RusA is a nuclease that resolves Holliday junctions, the four-way DNA crossovers formed during recombination. The site considered here is a largely helical surface bordered by loops, and the binder is a nanobody. All the structures and binding outcomes that follow come from computation, and none has been measured.

The target sequence: MILELPYPPSVNTYWRANGKRRFISKEGVLFKTAVQAICFRDKVGSFGDARLSVNIYIHPRSRRIFDLDNCLKAILDALMSAGVYDDDSQIDMLSIARSTPKPGGSAVVTISEYGTKG

The starting nanobody: QVQLQESGGGLVQPGGSLRLSCAASGRSLDNYNMSWFRQAPGKEREFVATAVDLYGRSFYADSVQGRFTVSRDNAKNTVYLQMNSLKPEDTAVYYCAIWDVNSRRGEYDYWGQGTQVTVSS

In silico complex, binder last:
Amino acid sequence: MILELPYPPSVNTYWRANGKRRFISKEGVLFKTAVQAICFRDKVGSFGDARLSVNIYIHPRSRRIFDLDNCLKAILDALMSAGVYDDDSQIDMLSIARSTPKPGGSAVVTISEYGTKG
Amino acid sequence: QVQLQESGGGLVQPGGSLRLSCAASGRSLDNYNMSWFRQAPGKEREFVATAVDLYGRSFYADSVQGRFTVSRDNAKNTVYLQMNSLKPEDTAVYYCAIWDVNSRRGEYDYWGQGTQVTVSS
């Protein structure tokens, strides 16, 4: 399964604090909604509780240096919320890499069952 | 508890336009996202558009891209679907739906009753 997602919010902007409480930010809400809409548009099914391999290519908005892992939490959380899989603990192999910049940025996610443990 | 009411459907000739509205009551839409779906007779319900304009982003099905525009008025708790260049294949019942992003499953929590759009010569 291959999904092209909008550019994710960074982990630093995904959560909003109010005192000691943490909430999903408006940026996080919008990203999760976009991922949900894409899954409905493309009729993306669920892997259920299968063991998973997840590969992510990030197309940044520019050539500016950024921490690659800052994109990860939002992507994985949004995919789980959209029902693509039940829990992040299902992921046995995870890779994330930079790709070429694109206007507006994007994230290309490939998900498959991992190994023959099934 | 949220109630959704669609309006603006009707009969229109090919090439015509309609504007659908979906008004929400019961809570603010600030943390909810409304999507438009449609269902033609004998077909599965399909995604049309999502009003996600807080970042200037909206998402459209390929079949309506460039013809339909979604917009949002938070002061009125209302989402709009402007449908231009309508085709007979756009004939369907149009629904709005709300997804609570704090839900762990990817299902829309609330649906309107629908409004009929018929494109016929």

Residues are numbered straight along each chain, with no antibody numbering scheme. Every edit is to the nanobody, and each mutant is built from, and compared with, the best design so far. At first that is the starting sequence, which has no reliable modelled position on RusA.

With G106→M in CDR3, predicted recognition of the target continues essentially unaltered. Methionine adds a flexible, greasy side chain where there was none, but the nanobody still has no dependable placement, so no contacts can be assigned. The edit is dropped.

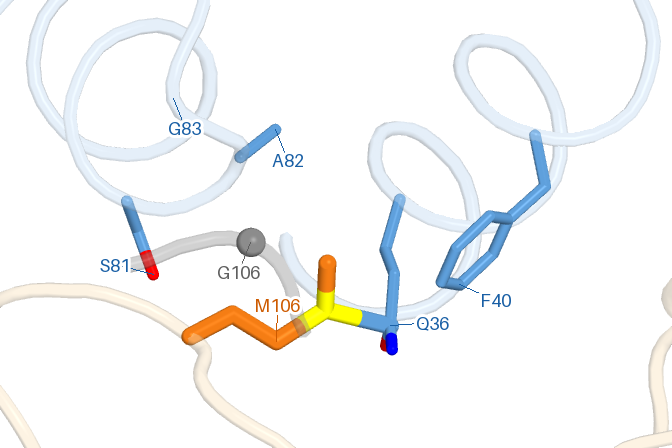
G106→M near target Q36, F40 and S81 to G83, with the old side chain in gray, the new one in orange and target residues in blue. Each close-up shows one of several predicted models, with close polar atoms joined by dashes; the text counts only contacts that most of the models share.

The R105→Y variant is predicted to bind less avidly than the starting design. It trades a positive charge in CDR3 for an aromatic ring. With both complexes uncertain, contacts cannot explain the decline, and R105 stays.

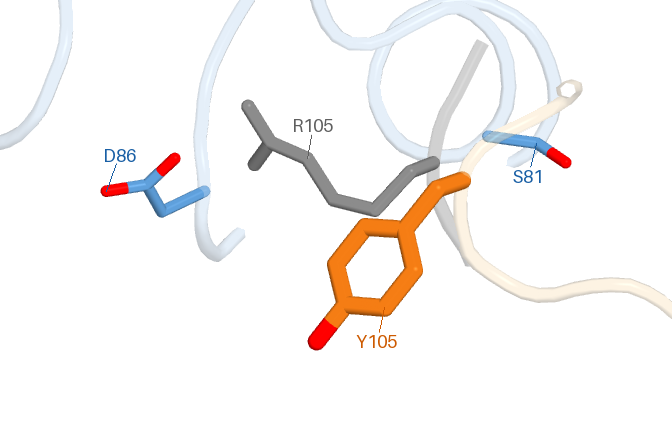
R105→Y with target S81 and D86.

The binder bearing V52→A/L54→W is predicted to perform like the starting design. Of these CDR2 residues, the small alanine finds no lasting partner and the bulky tryptophan only grazes target L30. Neither is kept.

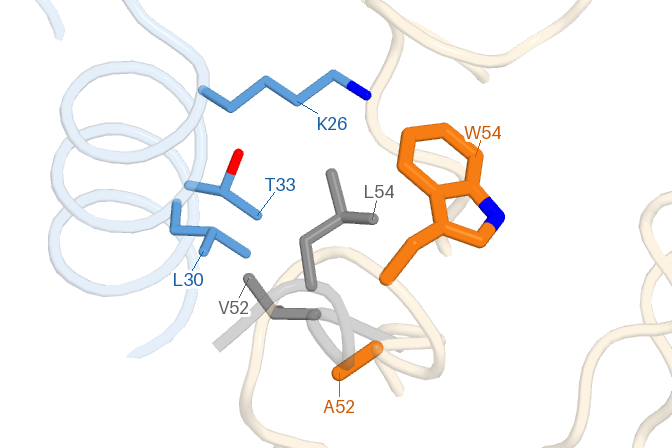
V52→A/L54→W with target K26, L30 and T33.

Against the target, N33→D/W99→L is expected to do worse than the starting design. It puts a negative charge in CDR1 and removes a large ring from CDR3. The placement remains unresolved and the two effects cannot be separated, so both edits are discarded.

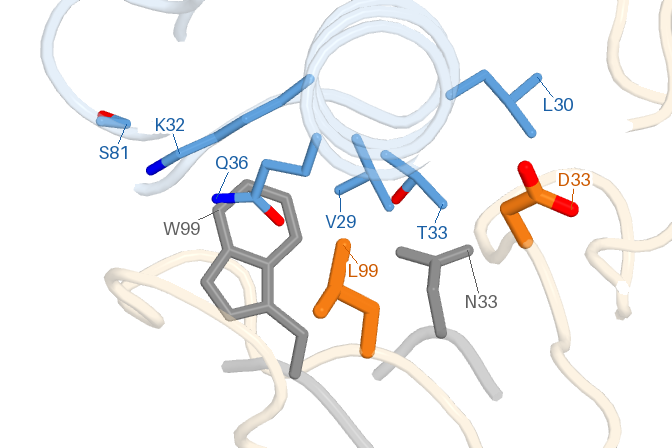
N33→D/W99→L with target V29, L30, K32, T33, Q36 and S81.

L54→Q is probably a neutral change for predicted binding. Making this CDR2 side chain polar leaves the nanobody as unsettled as before, which says little about what the position would need in a well-defined complex. Leucine remains.

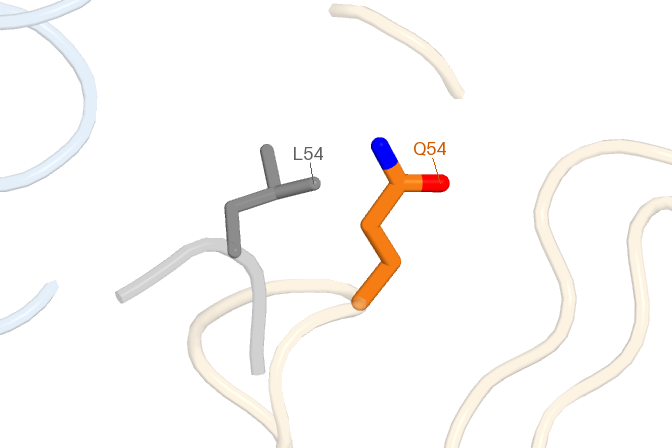
L54→Q, with the old binder laid onto the new pose and no target residue close enough to draw.

G106→R leaves the predicted hold on the target far tighter. Where the glycine had no assignable contacts, arginine hydrogen-bonds to the backbone of target V44 and A82 and rests against G83. Its long side chain ends in several hydrogen-bond donors, well suited to exposed carbonyl oxygens, and can tie together two separate stretches of the target. Methionine brought length alone and did not help, so the charged tip is probably what matters. This becomes the best design so far.

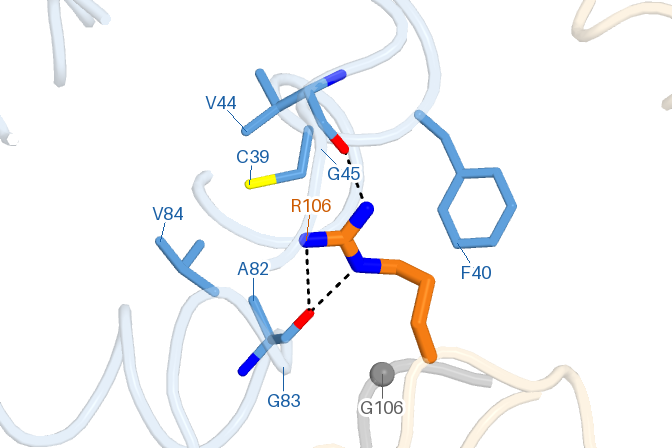
G106→R with target F40, V44, G45, A82, G83 and V84.

Should F59→Y/R104→Y be made, predicted recognition improves. In CDR2, Y59 lies against target A34, A37 and I38, just as phenylalanine did. In CDR3, R104 touched only target M80, whereas Y104 spreads over D77, M80 and S81 and hydrogen-bonds to K32 and D77. A tyrosine hydroxyl can both donate and accept, which suits a lysine and aspartate pair. The backbone of binder V101 also gains a bond to target K32. The contacts point toward position 104, but the edits are not tested separately, and both carry forward.

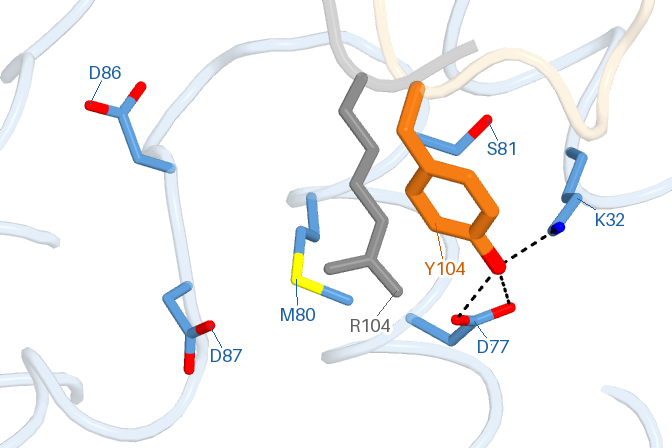
R104→Y with target K32, D77, M80 and S81.

The R57→K variant is predicted to bind more avidly than the best design so far. Neither version of this CDR2 residue holds a steady contact with RusA, so any effect is presumably indirect. Elsewhere, binder Y108 gains a hydrogen bond to target Q36, V101 reaches target I24, and W99 moves from target F40 and A82 to S81. Binder R106 loses touch with target G83. Why lysine should prompt these shifts is unclear, but it is kept.

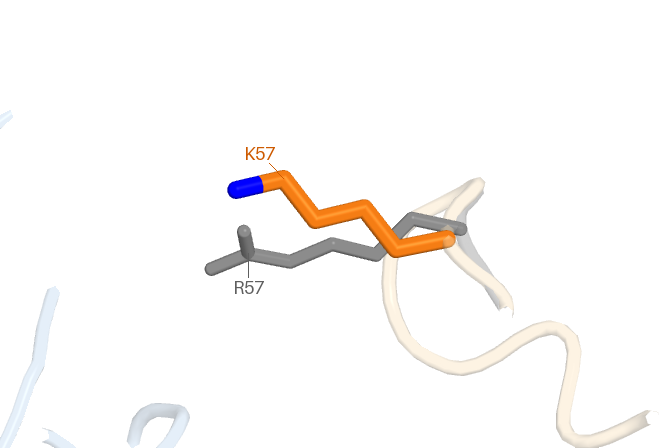
R57→K, with no target residue close enough to draw.

The binder bearing N33→S/Y104→H is modelled to perform like the best design so far. Serine still sits against target T33 but lacks asparagine's hydrogen bond to Q36. Histidine, shorter than tyrosine, keeps only target M80 and loses the bonds to K32 and D77. Meanwhile binder Y55 gains a bond to target E27, and W99 regains target A82. A level result could conceal opposing effects. The pair is not adopted.

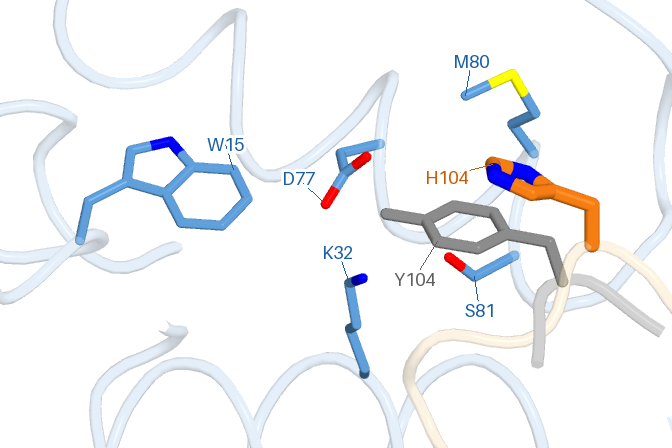
Y104→H with target W15, K32, D77, M80 and S81.

Against the target, V101→P is predicted to fare far worse than the best design so far. In CDR3, valine nestles against target I24, V29 and K32 while its backbone hydrogen-bonds to K32 and S81. Proline loses the I24 contact and the S81 bond. It has no backbone NH to donate and it constrains the loop, either of which could account for the damage. CDR2 shifts too, with L54 leaving target P6 and V52 leaving T33. Valine stays.

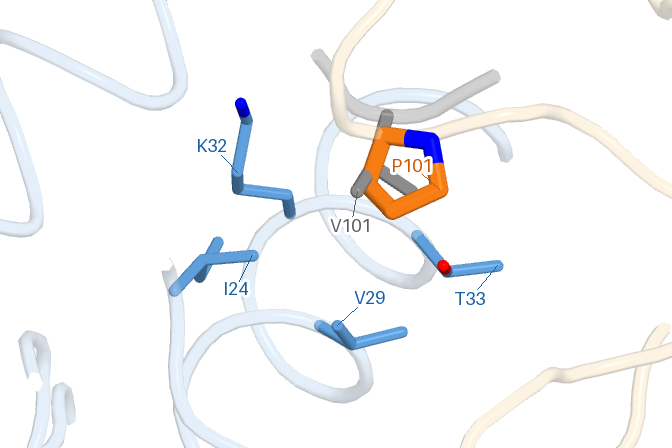
V101→P with target I24, V29, K32 and T33.

T50→P/Y104→K is expected to be a much worse binder. Proline touches target A37 as threonine did, but binder V52, close by in CDR2, loses target L30, T33 and A34. Lysine at 104 retains only target M80. Like arginine and histidine there, it does not reproduce tyrosine's bonds to K32 and D77. A distorted CDR2 and the missing tyrosine may both contribute, and neither edit survives.

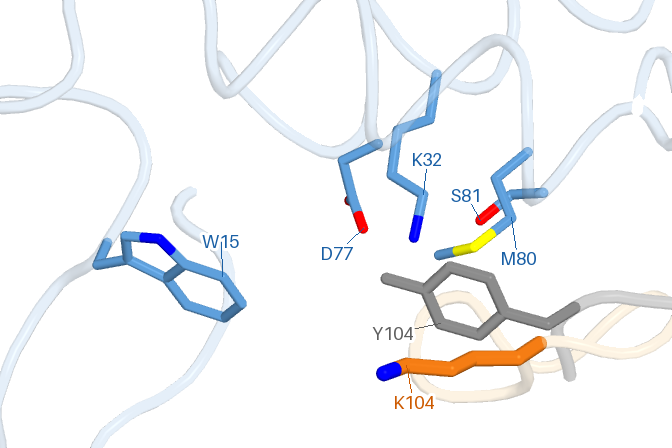
Y104→K with target W15, K32, D77, M80 and S81.

N31→M leaves the modelled hold on the target looser. This CDR1 asparagine only brushes target I24 and V29, and methionine makes no lasting contact at all. Binder N33 also loses its bond to target Q36, and V52 slips off L30 and T33. N31 may help position the neighbouring loops, and it is retained.

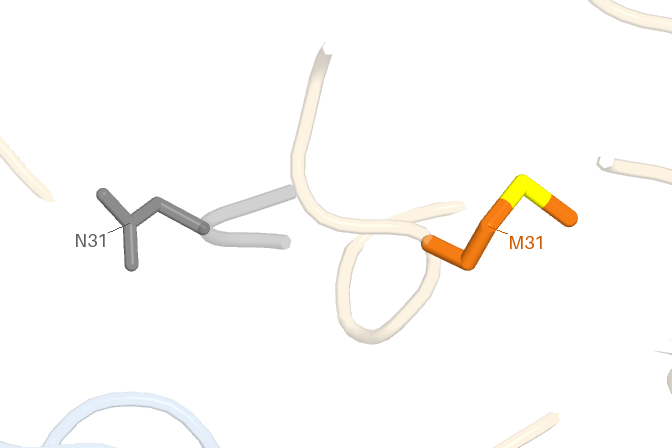
N31→M, with the old binder laid onto the new pose and no target residue close enough to draw.

Should N33→S be made alone, predicted recognition improves. Serine keeps the contact with target T33 and gives up the hydrogen bond to Q36, while binder W99 regains target A82. The smaller side chain may let the surfaces settle together more comfortably, at the price of a dispensable bond. Since the same edit only broke even alongside Y104→H, the histidine apparently cancelled its benefit. S33 joins the best design so far.

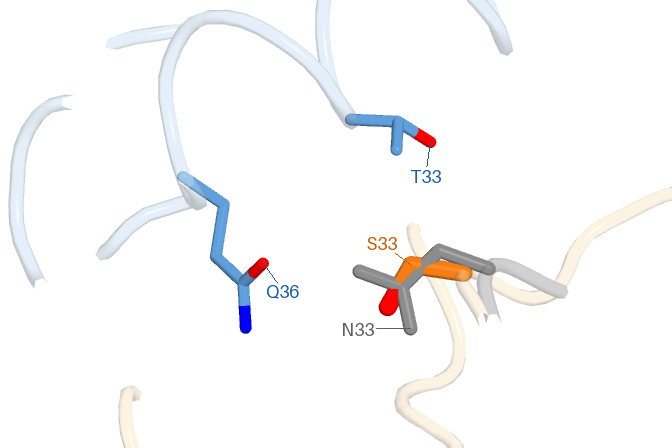
N33→S with target T33 and Q36.

The R106→G variant is predicted to bind less avidly than the best design so far. Restoring glycine removes the bonds to the backbone of target V44 and A82, leaving only glancing contact with F40, S81, A82 and G83. A new bond from binder S33 to target Q36 does not make up the difference. Arginine evidently still contributes in this more developed interface, and it stays.

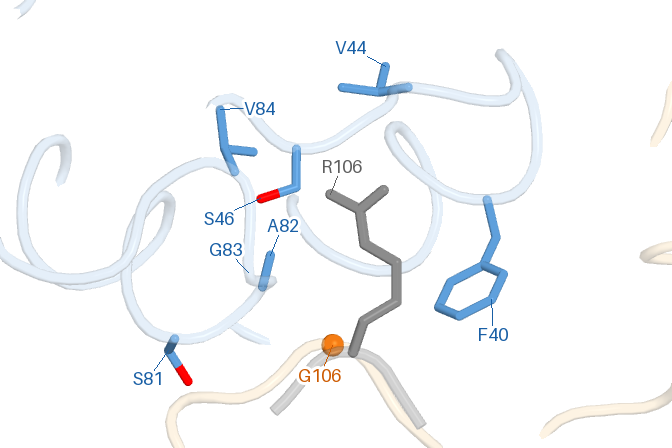
R106→G with target F40, V44, S81, A82 and G83.

The binder bearing L54→F/V101→Y is predicted to underperform the best design so far by a wide margin. Phenylalanine keeps leucine's contacts with target P6, L30 and F31 and adds P9. Tyrosine touches target I24 and V29 and keeps the backbone bond to K32, but loses the packing against K32 and, like proline, the bond to S81. Binder Y104 also loses its bond to target K32, and Y108 its bond to Q36. Crowding at 101 could be displacing CDR3, although the phenylalanine cannot be cleared of blame. Both edits are dropped.

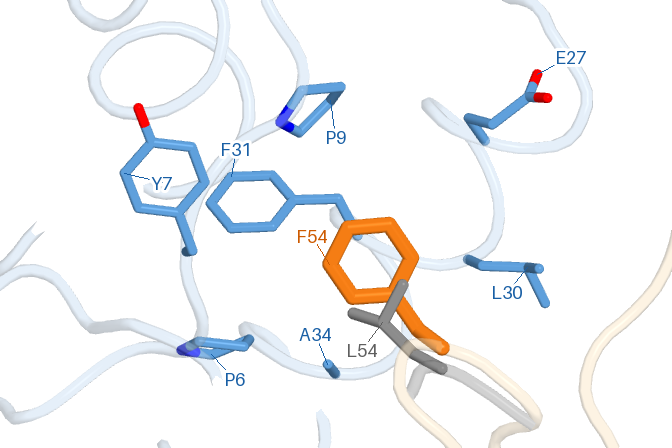
L54→F with target P6, Y7, P9, L30 and F31.

Against the target, R106→Y is expected to do far worse than the best design so far. The ring leans on target G83 but makes neither of arginine's backbone bonds, and binder W99 loses target A82. The drop is larger than with glycine, suggesting that rigid bulk here costs more than an empty space. Arginine is retained.

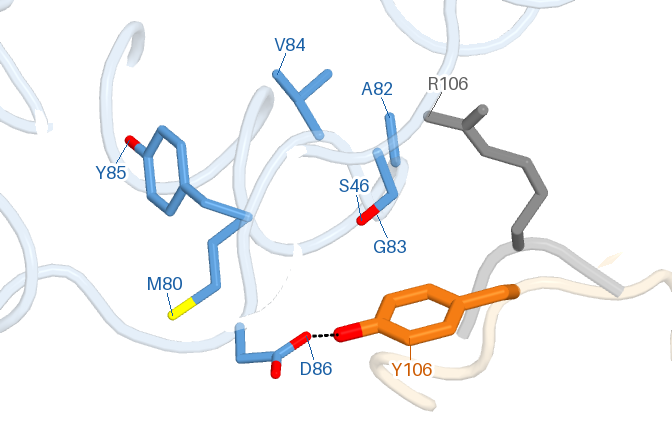
R106→Y with target S46, M80, A82, G83 and V84.

Y108→R is computed to be a worse binder. This CDR3 tyrosine lies against target Q36 and F40 and hydrogen-bonds to Q36, while arginine finds no stable partner. Binder R106 also loses both backbone bonds, and W99 loses target A82. The ring seems to brace the loop so that its neighbours can reach the target, and Y108 stays.

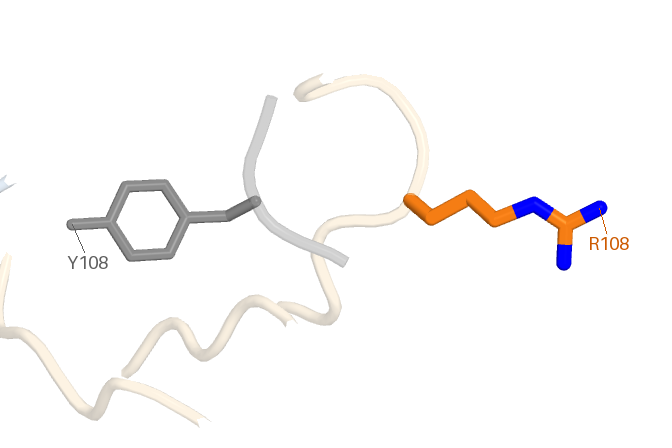
Y108→R, with the old binder laid onto the new pose and no target residue close enough to draw.

D53→N leaves the predicted hold on the target about as it was. Both versions of this CDR2 residue merely skim target L30, so the negative charge appears to matter little. The edit is not kept.

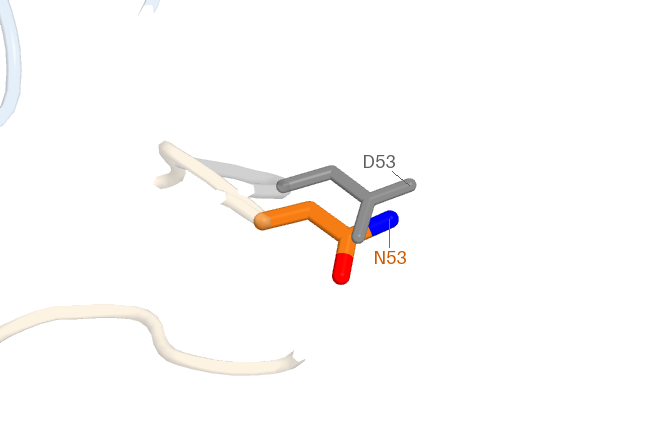
D53→N, with no target residue close enough to draw.

The best design overall carries N33→S/R57→K/F59→Y/R104→Y/G106→R. It is predicted to bind far better than the starting nanobody, and its modelled interface is well defined.

The final sequence: QVQLQESGGGLVQPGGSLRLSCAASGRSLDNYSMSWFRQAPGKEREFVATAVDLYGKSYYADSVQGRFTVSRDNAKNTVYLQMNSLKPEDTAVYYCAIWDVNSYRREYDYWGQGTQVTVSS

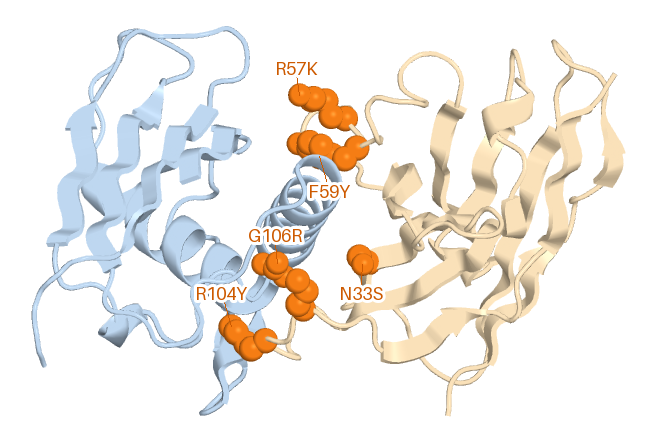
The final complex, with the target in pale blue, the binder in pale orange and the side chains that differ from the start as orange spheres.

For this site, the predictions favor a CDR3 that combines packing with well-placed hydrogen bonds. Binder position 106 wants arginine, which reaches the backbone of target V44 and A82. Position 104 favors tyrosine, bridging target K32 and D77, and so does 108, against target Q36 and F40. At 101, a compact valine sits by target V29 and lets the backbone bond to K32 and S81. W99 adds a broad ring against target Q36, S81 and A82.

The rest of the modelled interface is mostly nonpolar packing. In CDR1, a small serine at 33 is preferred against target T33. In CDR2, T50, V52 and Y59 cover target T33, A34, A37 and I38, L54 meets target P6, L30 and F31, and Y55 bonds to the backbone of target Y7. Framework residues F37 and F47 both meet target F40. These CDR2 and framework contacts are less well tested, and the preference for lysine at 57 is unexplained.

The predictions argue against proline at 101, glycine or tyrosine at 106, arginine at 108 and methionine at 31. Proline at 50, a large ring at 101 and replacements for Y104 are also suspect, though each appears only in a paired edit. Above all, they favor keeping the CDR3 hydrogen bonds intact, since new contacts elsewhere repeatedly fail to make up for their loss.